The target was a Uma2 family endonuclease from Acidobacteriota, or possibly one domain of it.

Its sequence was: MVITQSFVTEEELLHMPDDGYRYELIEGELRQMVPTGFDHGRYTGKLHGLLMIHVLAHKLGDVLAAETGFVIARTPDGRATVRAADIAFVARGRVPADADTTKYLELAPDLVAETLSPSDTAVEVEEKIPSWLKAGVRLALTLNPASRSVTLYRSLTDITRLTDKDELDLSDAVPGFRCRVSEIFD

The starting design was a 65-residue minibinder: MRRLSYEELSREERAELREFMRRQYPELIEALGEDVPPIDTEEEAEEFFEWLRRNSPEFYRGLFR

Folding the sequences together gives this model.
Amino acid sequence: MVITQSFVTEEELLHMPDDGYRYELIEGELRQMVPTGFDHGRYTGKLHGLLMIHVLAHKLGDVLAAETGFVIARTPDGRATVRAADIAFVARGRVPADADTTKYLELAPDLVAETLSPSDTAVEVEEKIPSWLKAGVRLALTLNPASRSVTLYRSLTDITRLTDKDELDLSDAVPGFRCRVSEIFD
Amino acid sequence: MRRLSYEELSREERAELREFMRRQYPELIEALGEDVPPIDTEEEAEEFFEWLRRNSPEFYRGLFR
Repeated sequence: MVITQSFVTEEELLHMPDDGYRYELIEGELRQMVPTGFDHGRYTGKLHGLLMIHVLAHKLGDVLAAETGFVIARTPDGRATVRAADIAFVARGRVPADADTTKYLELAPDLVAETLSPSDTAVEVEEKIPSWLKAGVRLALTLNPASRSVTLYRSLTDITRLTDKDELDLSDAVPGFRCRVSEIFD
Repeated sequence: MRRLSYEELSREERAELREFMRRQYPELIEALGEDVPPIDTEEEAEEFFEWLRRNSPEFYRGLFR
């Protein structure tokens, strides 16, 4: 029997040639991400813009997009999980002064947002949110353009669904940030 | 992965984005400073997004995933 190494390291992922796709690592296994359409980017971009304006105005930290991955877990034998959220927020002071910011940081953001698309499966969605929360993300949320709703996860058992009529309050992770859900989807 | 830009949007998509950003204008000044260009007309909005791309590229990129 020939035993072969099948896992990919986060360093190998970082240096992969650009083939036009985005990838994540799940316990050393490479996962190719499905490209998204304009509607996915439209609504993601609106929330990103609202967050960026607030964060810049109050000097709260960094708002990051889907090209930025984070090492959020390792197995006992060292296989990494690297995920990128559609939107992430990292509060000021959380990036160590001596960190090599040209690499994937080994930290969980304070906030992540994932915009659902028609190509997402229930399994993929049900894997991503628990993974972020287990890593220590303070607030995770999904944007659902089809139903014009936002689901806010403080934990797997503390879940709030919001619709067009509701206010989205992210202040637990992004100090002072609130918006109307309709501002994202209109 | 290929990223969209303001120039790649349709006229209707540009109008939607312009109105979204115009509604944020007071906060844009607080976030980006007094040099933020006006966003009242189609031509002004075109100049605003060019200015944003140069002066806050991560903000610009986040709008066009």

The site lay mainly along a target helix, running from Phe38 past the basic Arg42 and Lys46 to a hydrophobic stretch of Leu50, Met52, Ile53, Leu56 and Ala57, with Glu67 on a nearby loop. The binder met it chiefly with its first and third helices. Every structure and binding effect here was computed, and none was measured. A script chose the substitutions, all in the binder, and each candidate was compared with the working design, the best so far.

The first candidate was Phe59Lys, in the third helix, where the phenylalanine rested against the target's Gly49, Met52 and Ile53. Predicted affinity dropped sharply, and no reliable bound structure emerged. A charged side chain probably made a poor substitute for a ring on this nonpolar patch.

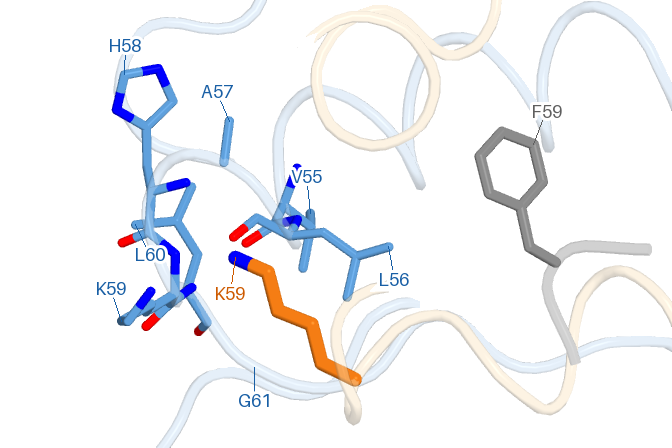
Phe59Lys, overlaid on the earlier pose near target Leu56 and Ala57, with the old side chain gray, the new one orange and target residues blue. Throughout, dashed lines are the polar contacts of just the one model drawn; the text counts only contacts that most of the models share.

Next came Glu16His/Gly62Arg. Glu16, in the first helix, formed salt bridges with the target's Arg42 and Lys46, while Gly62, in the third, grazed its Gly45 and His48. The pair left the binder much weaker in the prediction, with no dependable placement. Either the lost negative charge or crowding by arginine could have been responsible.

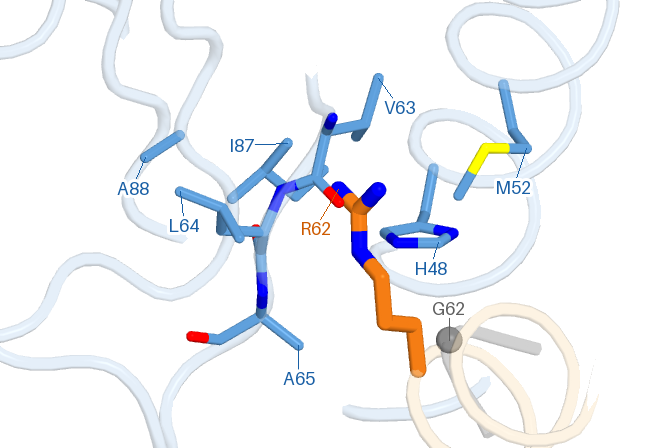
Gly62Arg, overlaid on the earlier pose near target His48, Met52 and Ala65.

In Leu4Ile/Leu63Phe, Leu4 was a loop residue without a steady target contact, and Leu63, in the third helix, brushed the target's Gly41, Gly45, His48 and Gly49. Introducing them brought a steep decline in predicted binding and an uncertain pose. Phenylalanine may have fitted badly so near the target's backbone, though its effect was not isolated.

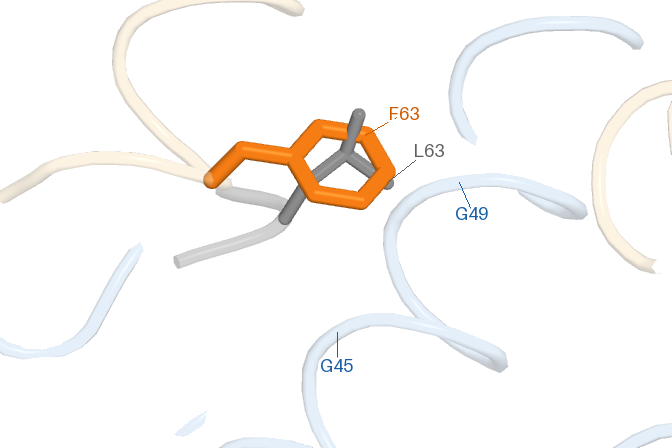
Leu63Phe, overlaid on the earlier pose beside target Gly45 and Gly49.

Arg61Leu/Leu63Ala changed that same leucine along with its third-helix neighbour Arg61, which formed a salt bridge with the target's Glu67. The modelled grip loosened greatly, and the binder could not be placed with confidence. Leucine cannot pair with a charge and alanine covers little surface, so either might have hurt.

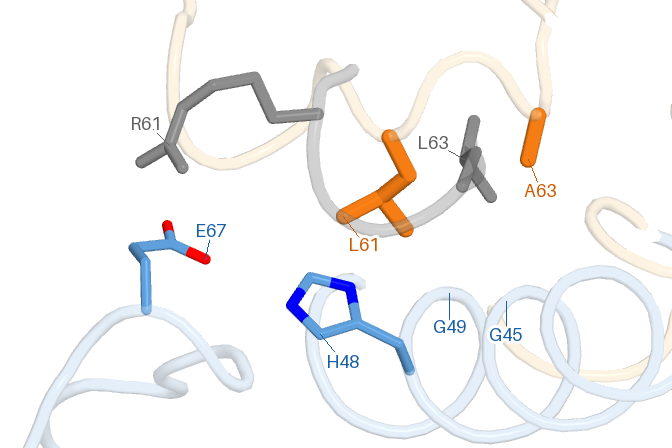
Arg61Leu/Leu63Ala, overlaid on the earlier pose with target Gly45, His48, Gly49 and Glu67.

Ala31Leu enlarged a first-helix residue nestled against the target's Ile53, Leu56 and Ala57. Predicted affinity fell a long way. The leucine still met Leu56 and Ala57 but lost Ile53, and the binder's Glu30 came off Ala57. The extra bulk seemed to prop the helices apart.

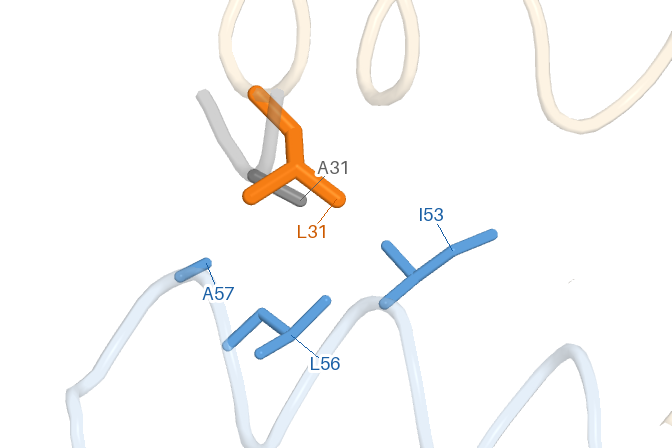
Ala31Leu with target Ile53, Leu56 and Ala57.

Phe59Tyr added a hydroxyl to the ring lying on the target's Gly49, Met52 and Ile53. It made for a far weaker predicted binder, without a trustworthy pose. Taken with the lysine result, this suggested a snug, nonpolar spot with no place for a polar tip.

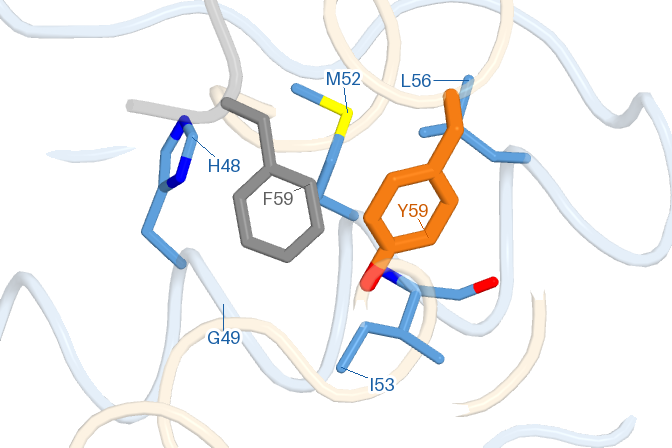
Phe59Tyr, overlaid on the earlier pose among target Gly49, Met52 and Ile53.

Leu28Met/Gly62Thr altered a first-helix leucine resting on the target's Ile53, and the glycine close to its Gly45 and His48. The result was a large decline in computed binding, and the pose was unresolved. Methionine is more flexible than leucine, and threonine needs room that glycine does not, but their effects could not be separated.

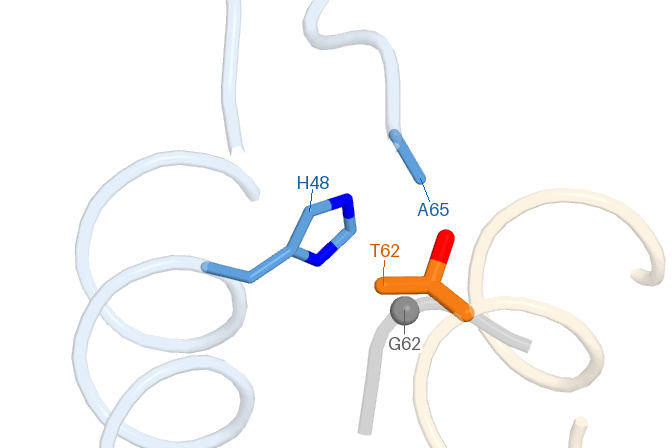
Gly62Thr, overlaid on the earlier pose near target His48 and Ala65.

Phe20Val/Leu63Ala shrank two side chains: Phe20, which lay across the target's Lys46 and Leu50 from the first helix, and Leu63, beside the target's helical glycines. The predicted hold became much looser, with no convincing complex. Lost hydrophobic surface at either position was a plausible cause.

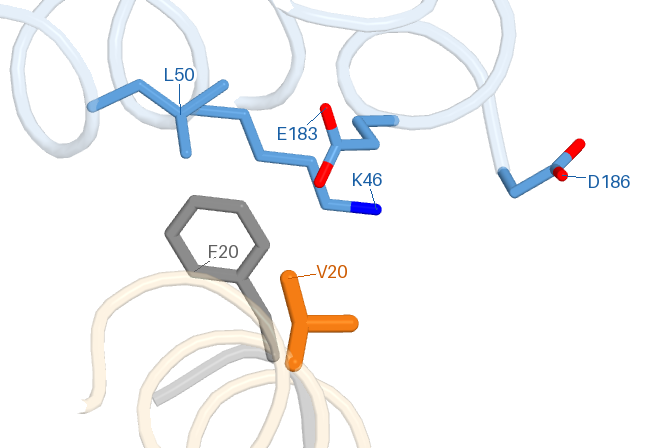
Phe20Val, overlaid on the earlier pose near target Lys46 and Leu50.

Arg65Lys changed the binder's last residue, which touched the target's Thr44, formed a salt bridge with its Asp86 and sat near the like charge of its Arg22. Predicted affinity went down steeply, and no clear pose was found. The charge was preserved, so perhaps the loss of arginine's broad, flat end mattered.

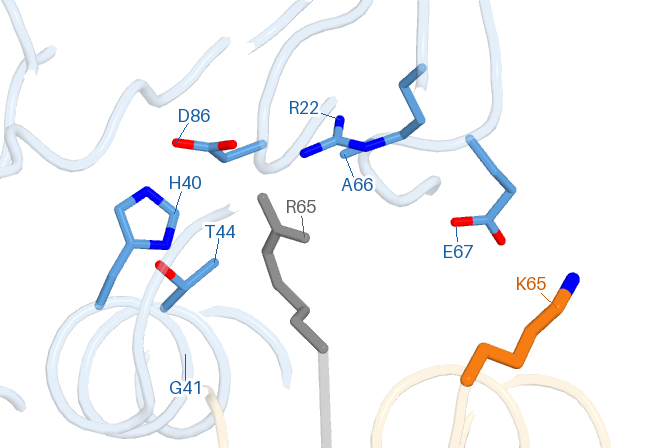
Arg65Lys, overlaid on the earlier pose with target Arg22, Thr44 and Asp86.

Leu32Thr replaced a first-helix residue that only skimmed the target's Leu56. It left the binder far weaker by prediction, and its position on the target doubtful. So light a contact did not explain this; the leucine may have supported the binder's own fold.

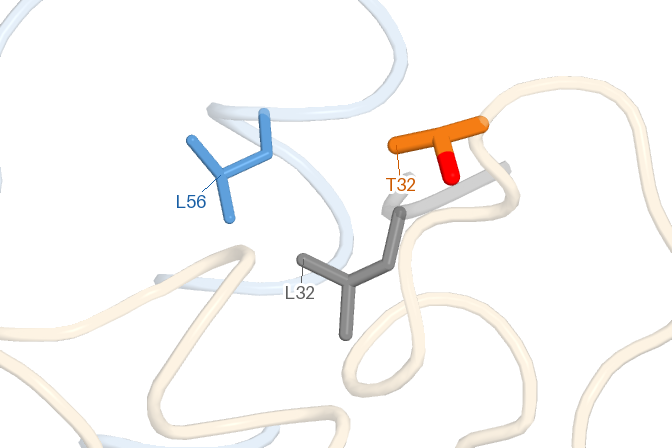
Leu32Thr, overlaid on the earlier pose beside target Leu56.

In Arg3Asn/Glu16Asp, the loop residue Arg3 had made glancing contact with the target's Glu67, and Glu16 had paired with its Arg42 and Lys46. Together they brought an improvement in predicted binding, and this became the working design. Asn3 had no steady target contact, while Asp16 kept the salt bridges. A shorter acid may hold those charges with less loss of freedom, but neither substitution could be credited alone.

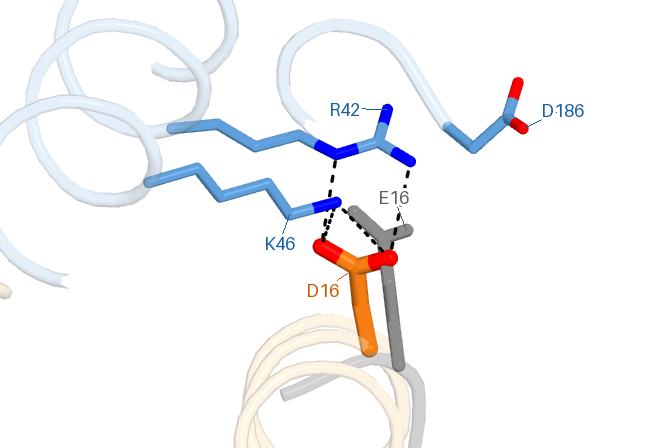
Glu16Asp with target Arg42, Lys46 and Asp186.

On that background, Glu27Arg reversed the charge of a first-helix residue that just reached the target's Ile53. The modelled grip tightened, and Arg27 joined Asn3 and Asp16 in the working design. The arginine now lay against Ile53, suggesting that its long hydrocarbon stem helped cover the hydrophobic patch.

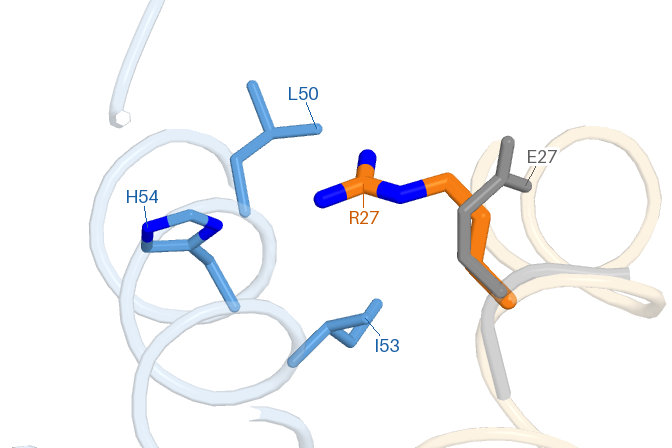
Glu27Arg with target Leu50, Ile53 and His54.

Arg65Tyr returned to the final residue, which by then formed a salt bridge with the target's Glu67. Predicted affinity stayed about the same, and the working design kept its arginine. Tyrosine leaned on the target's Ala65 and hydrogen-bonded to Glu67, apparently an even trade. A flat group that donates hydrogen bonds may have mattered more than charge, although lysine had been tried on a different background.

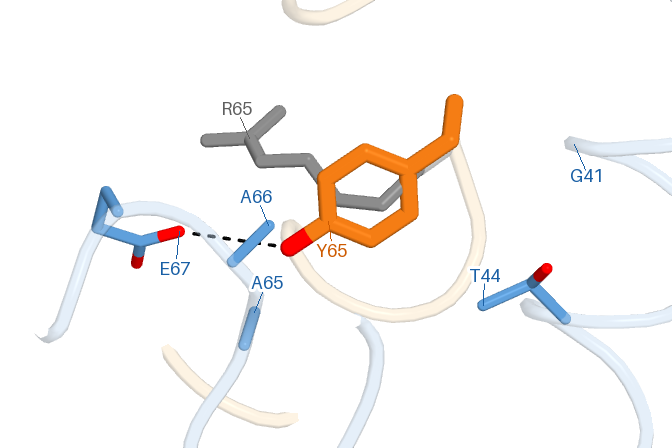
Arg65Tyr with target Thr44, Ala65 and Glu67.

Arg27His/Glu30Asp shortened two first-helix residues, which rested on the target's Ile53 and Ala57 respectively. It left a weaker predicted binder. Each new side chain only grazed its partner, although the binder's Gln24 gained contact with the target's Leu50. Reach probably counted at one or both positions.

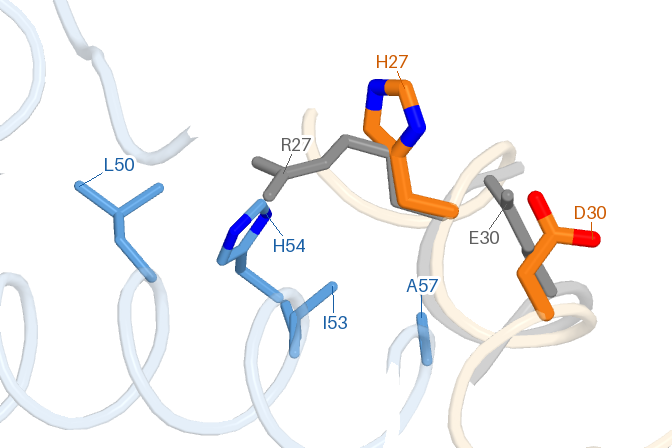
Arg27His/Glu30Asp with target Leu50, Ile53, His54 and Ala57.

Leu32Phe/Gly62Leu enlarged the leucine skimming the target's Leu56 and the glycine near its Gly45, His48 and Ala65. Introducing them caused a large decline in predicted binding. Phe32 still hardly met Leu56, while Leu62 pressed against the target's His48, Met52 and Val63. The binder's Arg27 gained a salt bridge to the target's Glu183, but both Arg27 and Ala31 lost their packing on Ile53. The added bulk may have shifted the binder off that patch.

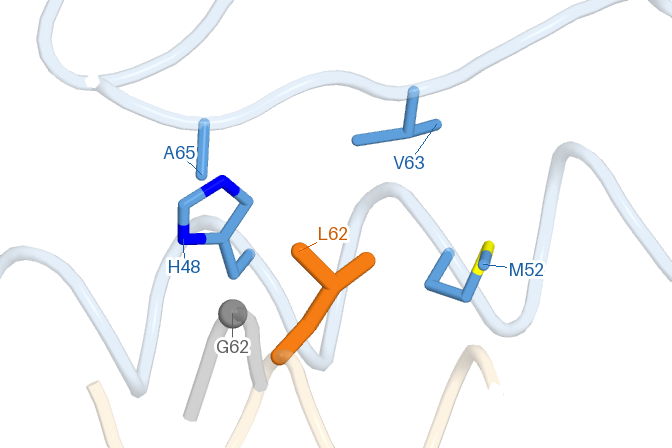
Gly62Leu with target His48, Met52, Val63 and Ala65.

Arg27Met/Ala31Ile changed two residues that shared the target's Ile53, with Ala31 also touching its Ala57. The computed grip slackened greatly. Met27 kept Ile53, and Ile31 added the target's Leu56 to the alanine's contacts, but the binder's Glu30 again lost Ala57. That echo of Ala31Leu pointed to crowding at position 31, though methionine may have contributed.

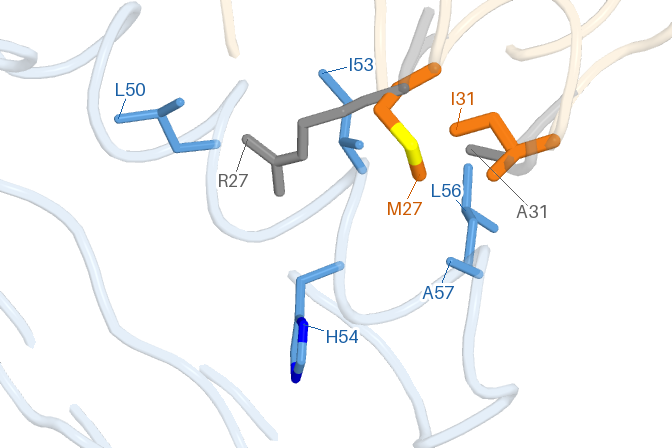
Arg27Met/Ala31Ile with target Ile53, Leu56 and Ala57.

Leu63Ser changed only the leucine that brushed the target's Gly41, Gly45, His48 and Gly49. Predicted affinity plunged, and no credible pose remained. Since candidates carrying alanine or phenylalanine here had also fared badly, leucine's size and shape may have suited this shallow surface or the binder's own core.

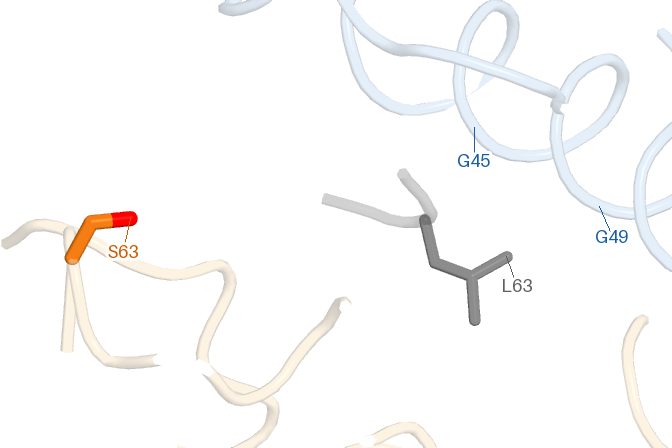
Leu63Ser, overlaid on the earlier pose beside target Gly45 and Gly49.

Phe20Glu/Glu58Ile replaced the ring on the target's Lys46 and Leu50, and a third-helix glutamate that lightly touched its His48 and Met52. This left the binder much weaker in the model, with no settled placement. As with valine at position 20, losing the ring was a plausible cause, but neither candidate isolated it.

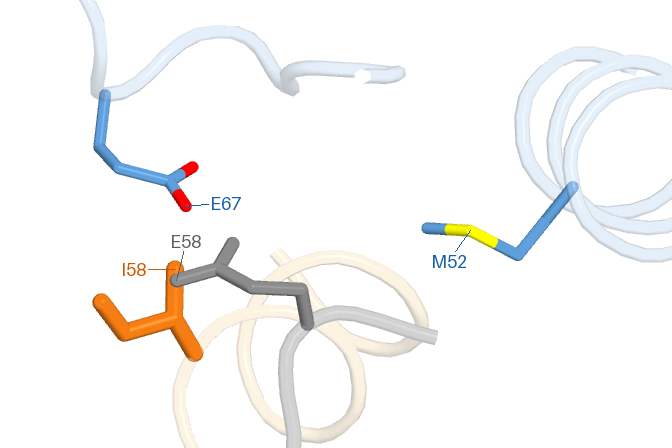
Glu58Ile, overlaid on the earlier pose near target Met52 and Glu67.

The best design overall carried Arg3Asn/Glu16Asp/Glu27Arg. It was predicted to bind far better than the start, with a confidently modelled interface.

Its sequence was: MRNLSYEELSREERADLREFMRRQYPRLIEALGEDVPPIDTEEEAEEFFEWLRRNSPEFYRGLFR

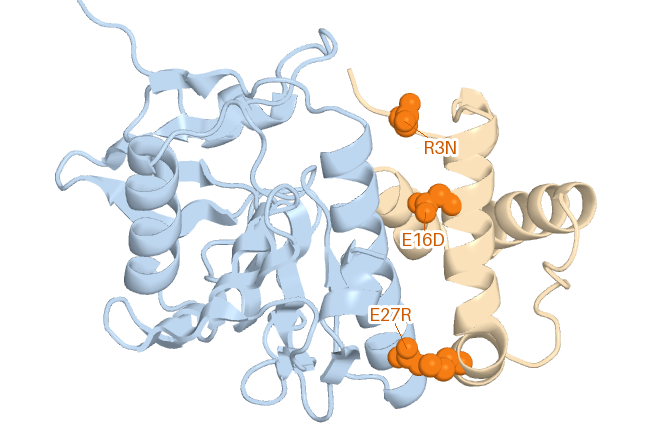
The final complex, with the target pale blue, the binder pale orange and the side chains that differ from the start as orange spheres.

The predictions favored a binder that covered the target's hydrophobic stretch closely. That meant phenylalanine at binder position 59, on Gly49, Met52 and Ile53, and a small alanine at 31, against Ile53 and Ala57. A long arginine at 27 joined the binder's Gln24 and Leu28 around Ile53. Phe20 on the target's Lys46 and Leu50, Glu30 on its Ala57 and Glu13 on its Phe38 completed the packing, though none was tested alone.

Around that patch, the predictions favored matched charges: an acid at binder position 16 facing the target's Arg42 and Lys46, and arginines at 61 and 65 facing its Glu67, with tyrosine about as good at 65. They argued against polar groups at 59, bulk at 31, lysine at 65 and, less certainly, anything larger than glycine at 62. They also favored keeping the binder's Leu32 and Leu63, which touched the target only lightly yet were each costly to replace.